# Substitutions in an antibody Fv against ribosomal protein uL29

The target was uL29, a protein of the large ribosomal subunit, from Bacteroidota. Its site was largely helical, with hydrophobic side chains set among charged ones.

Target sequence: MKINEIKELETKDLVEKLENAKAELVQKKLNHNISPLADPSVIKKTRRDIARMNTELRQRELNK

Starting Fv: VH: EVQLVESGGGLVQPGGSLRLSCAASGFTFGLFRMHWVRQAPGKGLEWVASILPVIGRTYYADSVKGRFTISADTSKNTAYLQMNSLRAEDTAVYYCARGSLGSTFYTFEYWGQGTLVTVSS VL: DIQMTQSPSSLSASVGDRVTITCRASQSVLDFLAWYQQKPGKAPKLLIYSASTLQSGVPSRFSGSRSGTDFTLTISSLQPEDFATYYCQQSVLVSSITFGQGTKVEIK

Predicted complex (target, then binder):
């Protein structure tokens, strides 16, 4: 998910998308521990998306 | 500065009801998870309930499901805990806590001073 | 429901001692483990999150580590202000947030 796409989200939708991504990351990490054959690049990509969304939310909190 | 101030504690009989309030300031209220955590006298910490006010998502400990309701009023920067069908084991200091912005970790970064609820005949 | 078992329940130590408190999860909680300090009559204070990350403003004598489902809080050189009760807390899912029973650290 690109930074410009994240910046165009309404704050409510960004928070919801972030919450869903966090739940997805936890599930992927738990599955990876059970089955190490899972693709670790998916976990890395999800972490990057979460980090970008967090940065934008933090920016909005600072600029309010 | 972040401040959380609980109120509404007191003495109530078993089967009674009480509503706790957590007045918040120093941050954009709707964006942060708000939590209730309780501590019975001389005992450890127990998570009770959580809300993410902007999207209205709520979560409850099994011990309180169906009896307690967490809510938030973003126009008043206040979280609430409506406690119904109170039991002696609900006697505790109730803390309001705020989570971290956007974190994957559900931690309790800021805490209020607590308000005492006593359920006794 | 994920149970968090702390040990010891209490300990006595002298200023300057290295103190180690452990917390064992009944199943995997990944790194979703936090440590709190609580002094009598006060609200808890967050020390460590993500198993090993120090919260801002917390002295560097505090550290956390993970080995599988075993988590450790270490105080490298105990100070007079460190006498308190310590709690671990897991939050791998928000619907399953649980605390350990606490460890009281007392002055000898």
């Amino acid at each position: 998910m690109k930074i410009n796409e994240i910046k165009e989200l309404e704050t409510k939708d960004l928070v919801e998308k972030l919450e869903n991504a966090k739940a997805e990351l936890v599930q992927k990490k738990l599955n990876h521990n059970i089955s190490p054959l899972a693709d670790p690049s998916v976990i890395k990509k999800t972490r990057r998306d979460i980090a970008r969304m967090n940065t934008e939310l933090r920016q909005r909190e600072l600029n309010k | 500065e972040v401040q959380l101030v609980e109120s509404g504690g007191g003495l109530v009989q078993p089967g009674g009801s009480l509503r706790l309030s957590c007045a918040a300031s120093g941050f954009t209220f709707g964006l942060f998870r708000m939590h209730w955590v309780r501590q019975a006298p001389g005992k450890g910490l127990e998570w009770v309930a959580s809300i993410l006010p902007v999207i209205g998502r709520t979560y409850y400990a099994d011990s309180v499901k169906g009896r307690f309701t967490i809510s938030a009023d973003t126009s008043k920067n206040t979280a609430y805990l409506q406690m119904n069908s109170l039991r002696a084991e609900d006697t505790a200091v109730y803390y309001c806590a705020r989570g971290s912005l956007g974190s994957t970790f559900y931690t309790f970064e800021y805490w209020g001073q607590g308000t005492l609820v006593t359920v006794s005949s | 429901d994920i149970q968090m078992t702390q040990s010891p329940s209490s300990l006595s130590a002298s200023v300057g001692d290295r103190v180690t408190i452990t917390c064992r999860a009944s199943q995997s909680v990944l790194d979703f483990l936090a440590w709190y300090q609580q002094k009598p009559g006060k609200a808890p204070k967050l020390l460590i999150y993500s198993a090993s990350t120090l919260q801002s403003g917390v002295p560097s004598r505090f550290s956390g580590s993970r080995s599988g489902t075993d988590f450790t809080l270490t105080i490298s050189s105990l100070q007079p202000e460190d006498f308190a009760t310590y709690y671990c807390q897991q939050s791998v899912l928000v619907s399953s947030i649980t605390f350990g029973q606490g460890t009281k650290v007392e002055i000898k």

Numbering is sequential along each chain. Initially, the heavy loops met the target around Val15, Glu19 and Glu61, while the light chain lay against target Val26, Lys29 and Leu30. All structures and outcomes here were computed, and none was tested experimentally.

## Round 1: heavy L52I and light L30I

Heavy L52I with light L30I ranked lower than the start. Heavy Leu52 had rested against target Val15 and Glu19, and light Leu30 against target Lys29 and Leu30. Isoleucine branches closer to the backbone, but the variant could not be placed reliably, so the cause stayed unclear.

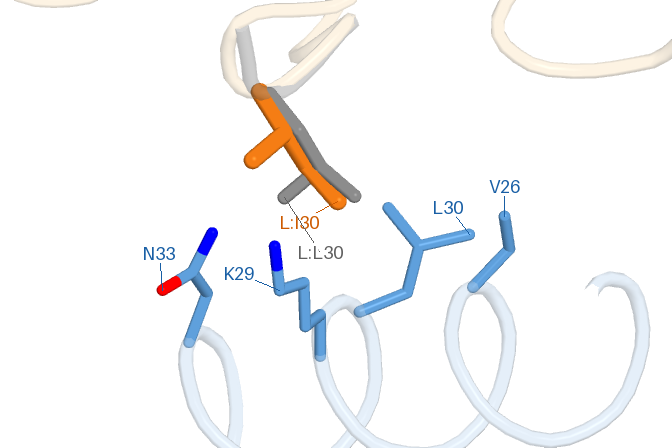
Light L30I is overlaid on the earlier pose, with the old side chain gray, the new orange, and target Val26, Lys29 and Leu30 blue. Each close-up shows one of several predicted models, with close polar atoms joined by dashes; the text goes by what most predictions agree on, which may be fewer bonds.

## Round 2: heavy T28Y and I55W

Heavy T28Y and I55W were together far inferior by the score. Heavy Thr28 had hydrogen-bonded to target Glu61, and heavy Ile55 had touched target Glu16. The rings may have been too bulky, though no dependable pose emerged to show it.

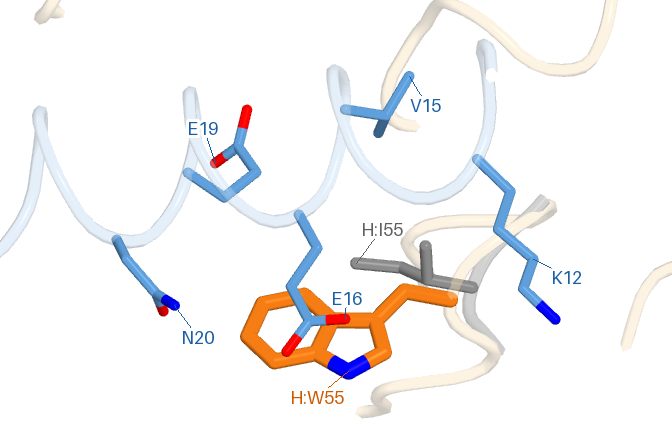
Heavy I55W is shown with target Lys12, Val15, Glu16 and Glu19.

## Round 3: heavy I55R, L101K, S103A and light S28N

Combining heavy I55R, L101K and S103A with light S28N ranked far lower. Positive charges replaced heavy Ile55 and Leu101, the latter formerly against target Leu57, Arg58 and Glu61. Heavy Ser103 had made a backbone hydrogen bond with target Lys22, while light Ser28 was peripheral. Lost hydrophobic packing was plausible, but the new pose was uncertain.

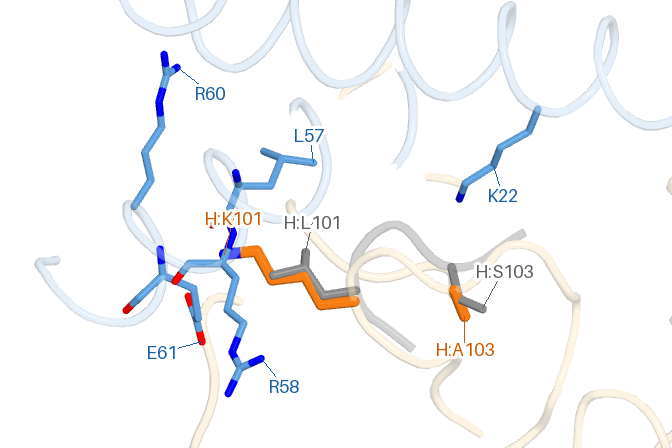
Heavy L101K and S103A are overlaid on the earlier pose beside target Lys22, Leu57, Arg58 and Glu61.

## Round 4: heavy T28W and I55Y

With heavy T28W and I55Y, the design ranked lower. Aromatics again replaced the side chains facing target Glu61 and Glu16, and again the placement was unreliable. At least one position seemed to dislike large rings.

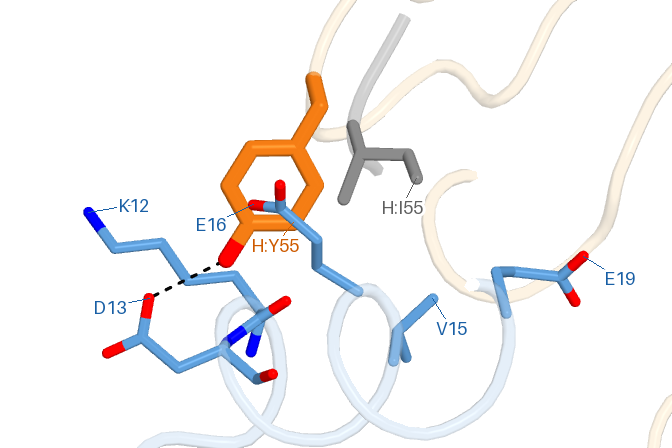
Heavy I55Y appears beside target Lys12, Val15, Glu16 and Glu19.

## Round 5: heavy F27G

Heavy F27G ranked about level, so the start remained the running best. The phenylalanine had only grazed target Glu61, and glycine made no lasting contact, suggesting that the ring contributed little to the interface.

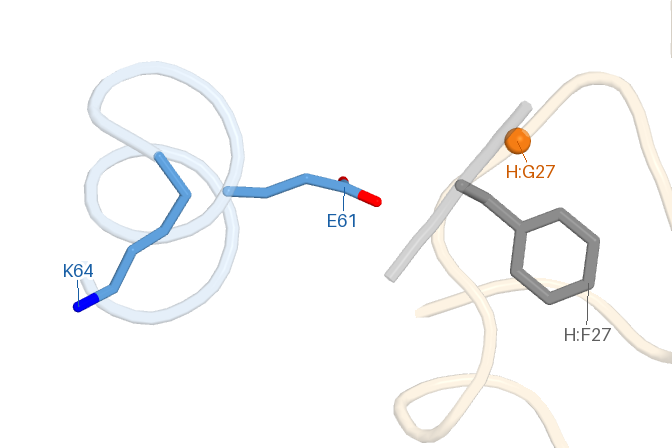
Heavy F27G is shown with target Glu61 and Lys64.

## Round 6: heavy F32R

Heavy F32R was superior by the score and became the running best. Where phenylalanine had merely leaned on target Glu61, arginine formed a salt bridge, despite the like charge of target Arg58 nearby. Heavy Leu31 also gained packing against that glutamate, while heavy Gly102 and Thr104 lost contacts with target Lys22. A polar partner probably suited the carboxylate better than a hydrophobic ring.

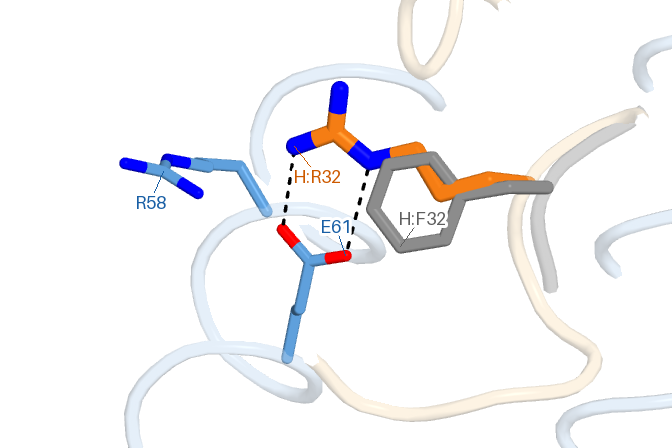
Heavy F32R appears with target Arg58 and Glu61.

## Round 7: heavy L52V, R57W, S103E and T104G

Heavy L52V, R57W, S103E and T104G left the ranking essentially unchanged and were dropped. Valine kept target Glu19 but lost Val15, and tryptophan traded a salt bridge with target Glu16 for packing against Glu16 and Glu19. Heavy Glu103 lost the backbone bond to target Lys22, and heavy Gly104 let go of target Ile50. These contacts were perhaps dispensable, or their loss was offset.

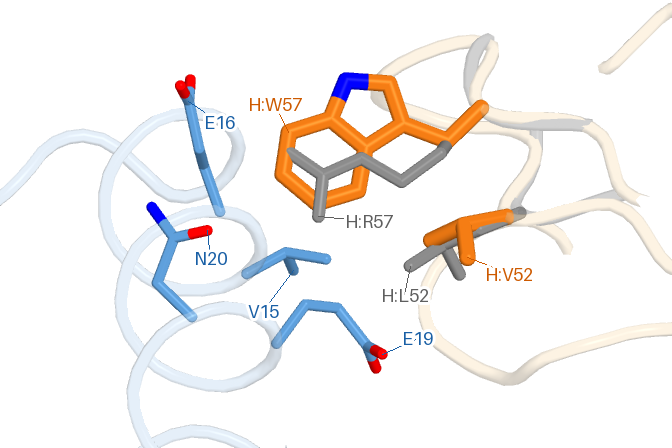
Heavy R57W and L52V are shown with target Val15, Glu16, Glu19 and Asn20.

## Round 8: heavy G102H

Heavy G102H was comparable by the score and was not kept. Glycine had brushed target Lys22 and Asn54, and histidine brushed target Arg58 instead, exchanging one marginal arrangement for another.

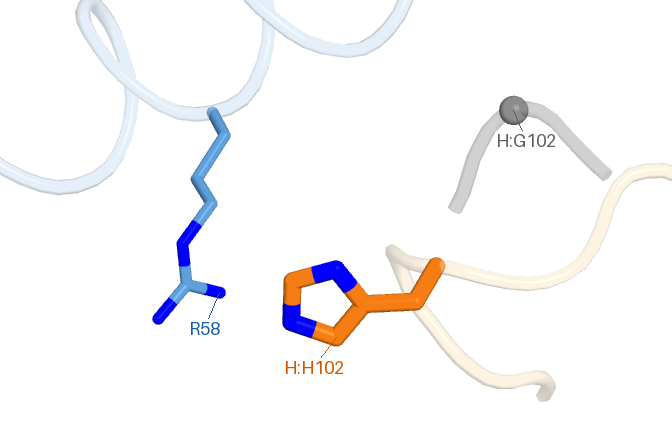
Heavy G102H appears near target Arg58, with the old binder overlaid on the new pose.

## Round 9: heavy R33Y and T104E

Heavy R33Y with T104E ranked higher, and both were carried forward. Tyrosine replaced the salt bridge to target Glu19 with a hydrogen bond and packing. Heavy Glu104 lost threonine's contact with target Ile50 and found no stable partner. The contacts pointed toward tyrosine, but this round could not separate the substitutions.

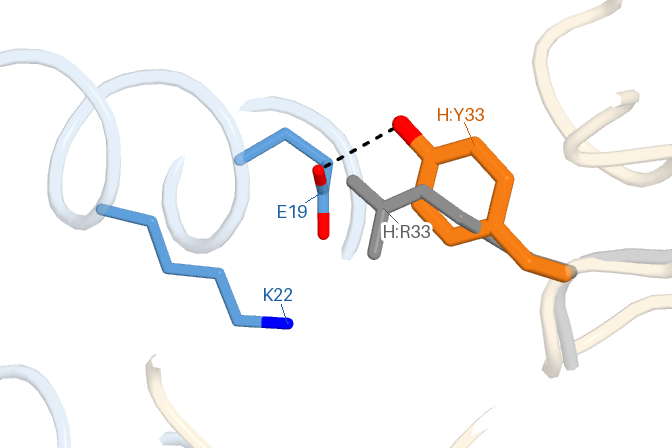
Heavy R33Y is shown with target Glu19 and Lys22.

## Round 10: heavy Y33R

The reversion heavy Y33R was inferior by the score, so tyrosine stayed. Arginine recovered its salt bridge to target Glu19 but brought positive charge close to target Lys22. This isolated the benefit of tyrosine, which probably engaged the glutamate without repelling the neighbouring lysine.

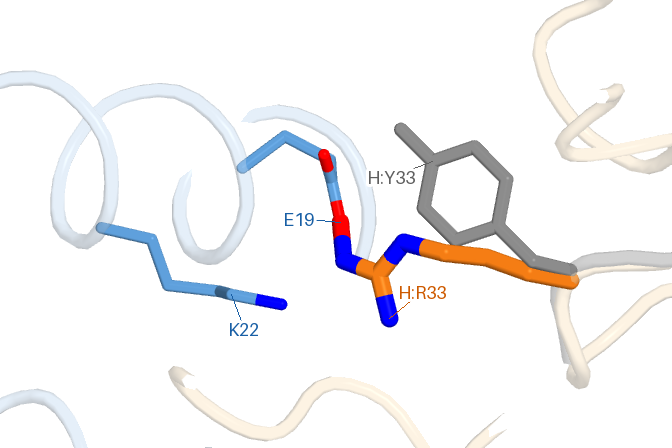
Heavy Y33R appears beside target Glu19 and Lys22.

## Round 11: heavy G102H and light L30I

Pairing heavy G102H with light L30I ranked lower. Histidine lost the backbone hydrogen bond that glycine now made with target Asn54. Light Ile30 kept target Lys29 and Leu30 but lost Val26. Either loss may have mattered, despite a new salt bridge between light Asp31 and target Lys29.

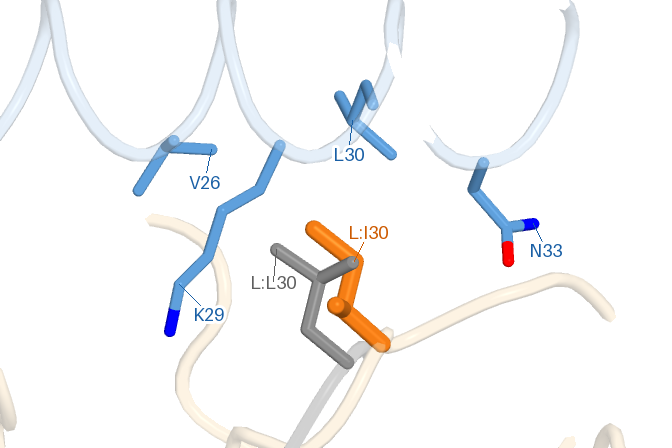
Light L30I is shown with target Val26, Lys29, Leu30 and Asn33.

## Round 12: light S28N

Light S28N made no appreciable difference to the ranking and was set aside. Serine had skimmed target Leu30 and Asn33, whereas asparagine settled against that leucine. Closer contact at this edge apparently added little.

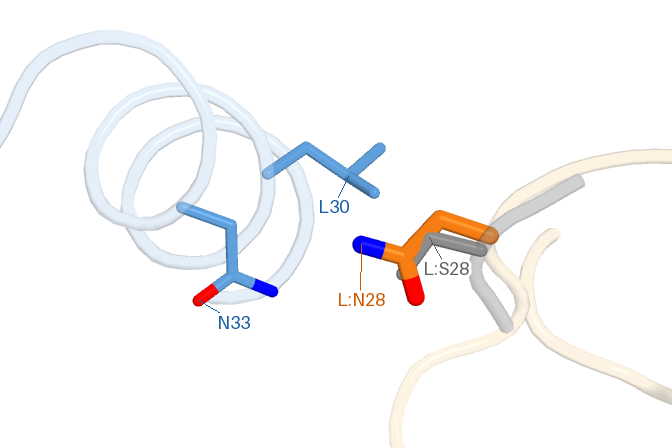
Light S28N appears with target Leu30 and Asn33.

## Round 13: heavy E104W and light L30W

Heavy E104W with light L30W proved inferior by the score. Heavy Trp104 reached target Ile50, which glutamate had not, but light Trp30 retained only target Lys29, losing Val26 and Leu30. Leaving that hydrophobic patch may have outweighed the added packing.

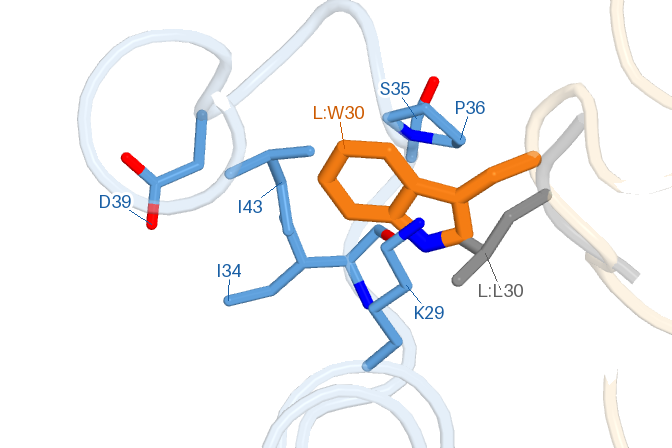
Light L30W appears near target Lys29, Ile34 and Pro36, with the old binder overlaid on the new pose.

## Round 14: heavy L31F, I55F, S103Y and Y106F

The variant carrying heavy L31F, I55F, S103Y and Y106F ranked far lower. Heavy Phe31 left target Glu61 for Thr11, Lys12 and Val15, and heavy Phe55 lost target Val15. Heavy Tyr103 gained packing against target Leu25 and Ile50, but heavy Phe106 lacked the hydroxyl that had bonded to target Glu19. Disrupted glutamate contacts were a possible cause, with no single substitution isolated.

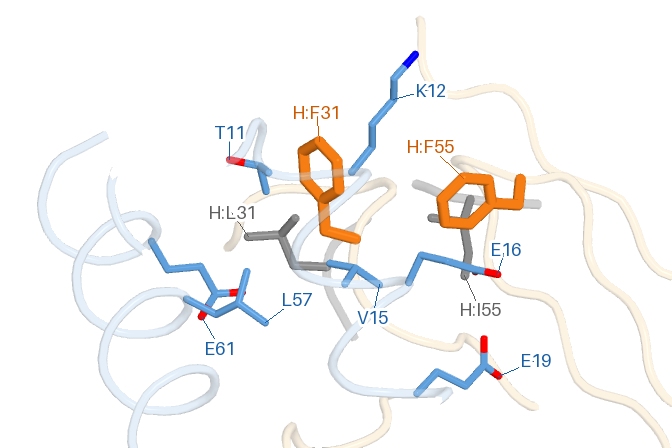
Heavy L31F and I55F are shown with target Thr11, Lys12, Val15, Glu16 and Glu61.

## Round 15: heavy T58I and light L30I, F32Y, V92L

Heavy T58I with light L30I, F32Y and V92L ranked higher, giving a new running best. Light Tyr32 kept target Val26 and added packing and a hydrogen bond to target Lys29. Light Leu92 lay against target Val26, which the shorter valine had scarcely reached. As in round 11, light Ile30 lost that target valine and light Asp31 gained a salt bridge to target Lys29.

Heavy position 58 made no steady contact before or after, and heavy Arg57 lost its salt bridge to target Glu16. Fuller coverage by the light chain probably helped, though the credit belonged to the whole set.

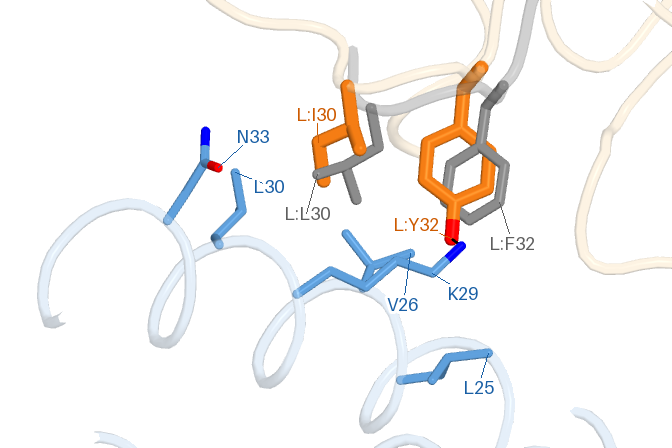
Light L30I and F32Y appear with target Val26, Lys29 and Leu30.

## Round 16: heavy L31F, I55L, L101Y and S103D

Heavy L31F, I55L, L101Y and S103D ranked about level and were not adopted. Heavy Phe31 exchanged target Glu61 for Thr11 and Val15, while heavy Tyr101 exchanged target Leu57 for Glu61, perhaps compensating. Heavy Leu55 lost target Glu19 but held Val15, and heavy Asp103 preserved the backbone bond to target Lys22.

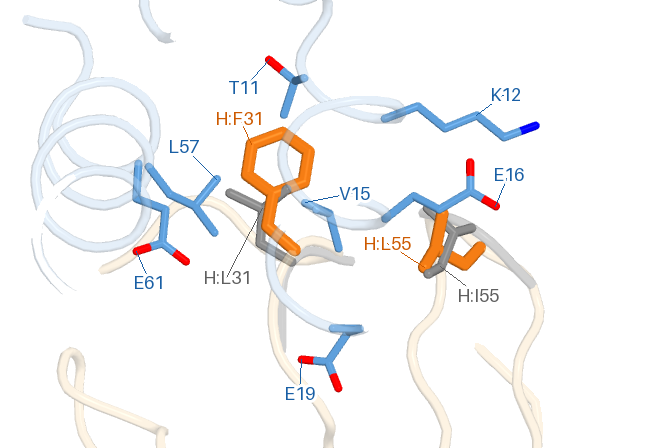
Heavy I55L and L31F are shown with target Thr11, Val15, Glu16, Leu57 and Glu61.

## Round 17: heavy R32S

Heavy R32S was about equal by the score, and arginine was retained. Serine hydrogen-bonded to target Glu61 without putting charge near target Arg58, and heavy Arg98 took over the salt bridge. Heavy position 32 thus seemed to favor polarity without requiring arginine.

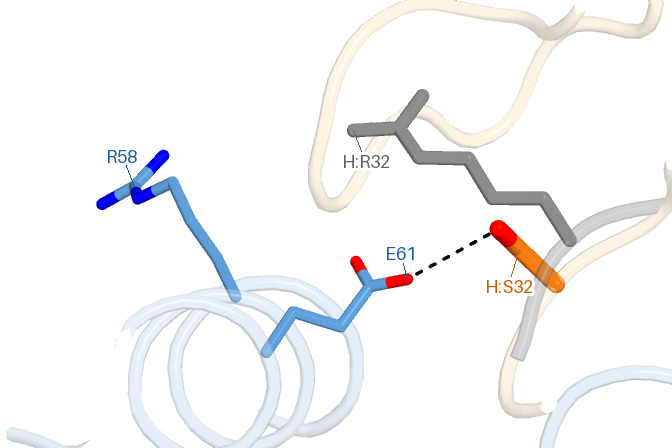
Heavy R32S appears beside target Arg58 and Glu61.

## The final design and what uL29 wanted

The overall best came from round 15 and carried heavy F32R, R33Y, T58I and T104E with light L30I, F32Y and V92L. It ranked far higher than the start, and its interface was predicted with moderate confidence.

Final Fv: VH: EVQLVESGGGLVQPGGSLRLSCAASGFTFGLRYMHWVRQAPGKGLEWVASILPVIGRIYYADSVKGRFTISADTSKNTAYLQMNSLRAEDTAVYYCARGSLGSEFYTFEYWGQGTLVTVSS VL: DIQMTQSPSSLSASVGDRVTITCRASQSVIDYLAWYQQKPGKAPKLLIYSASTLQSGVPSRFSGSRSGTDFTLTISSLQPEDFATYYCQQSLLVSSITFGQGTKVEIK

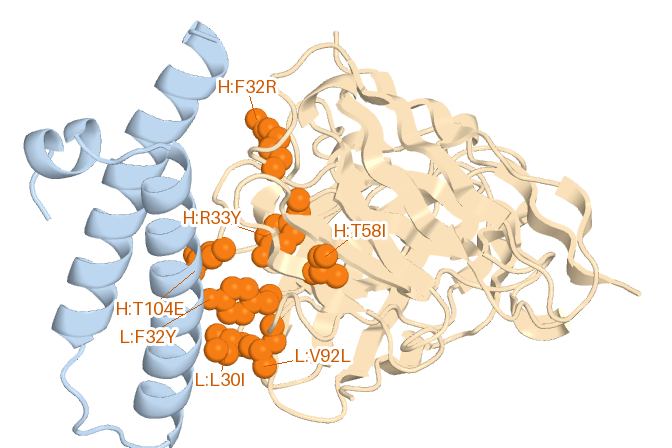
The final complex shows the target in pale blue and the binder in pale orange, with side chains changed from the start as orange spheres.

The predictions favored polar partners for the target's glutamates: arginine or serine at heavy 32 for target Glu61, and tyrosine over arginine at heavy 33 for target Glu19, which heavy Tyr106 also hydrogen-bonded. Aliphatic side chains at heavy 52, 54 and 55 covered target Val15, and heavy Leu31 and Leu101 covered target Leu57.

Around target Val26 and Lys29, the favored combination was light Ile30, Tyr32 and Leu92, with light Asp31 and heavy Glu104 forming salt bridges to the lysine in the final model.

The predictions argued against positive charge at heavy 33, beside target Lys22. Less certainly, since these came only in combinations, they disfavored large aromatics at heavy 28, heavy 55 and light 30, and removing the hydroxyl of heavy Tyr106.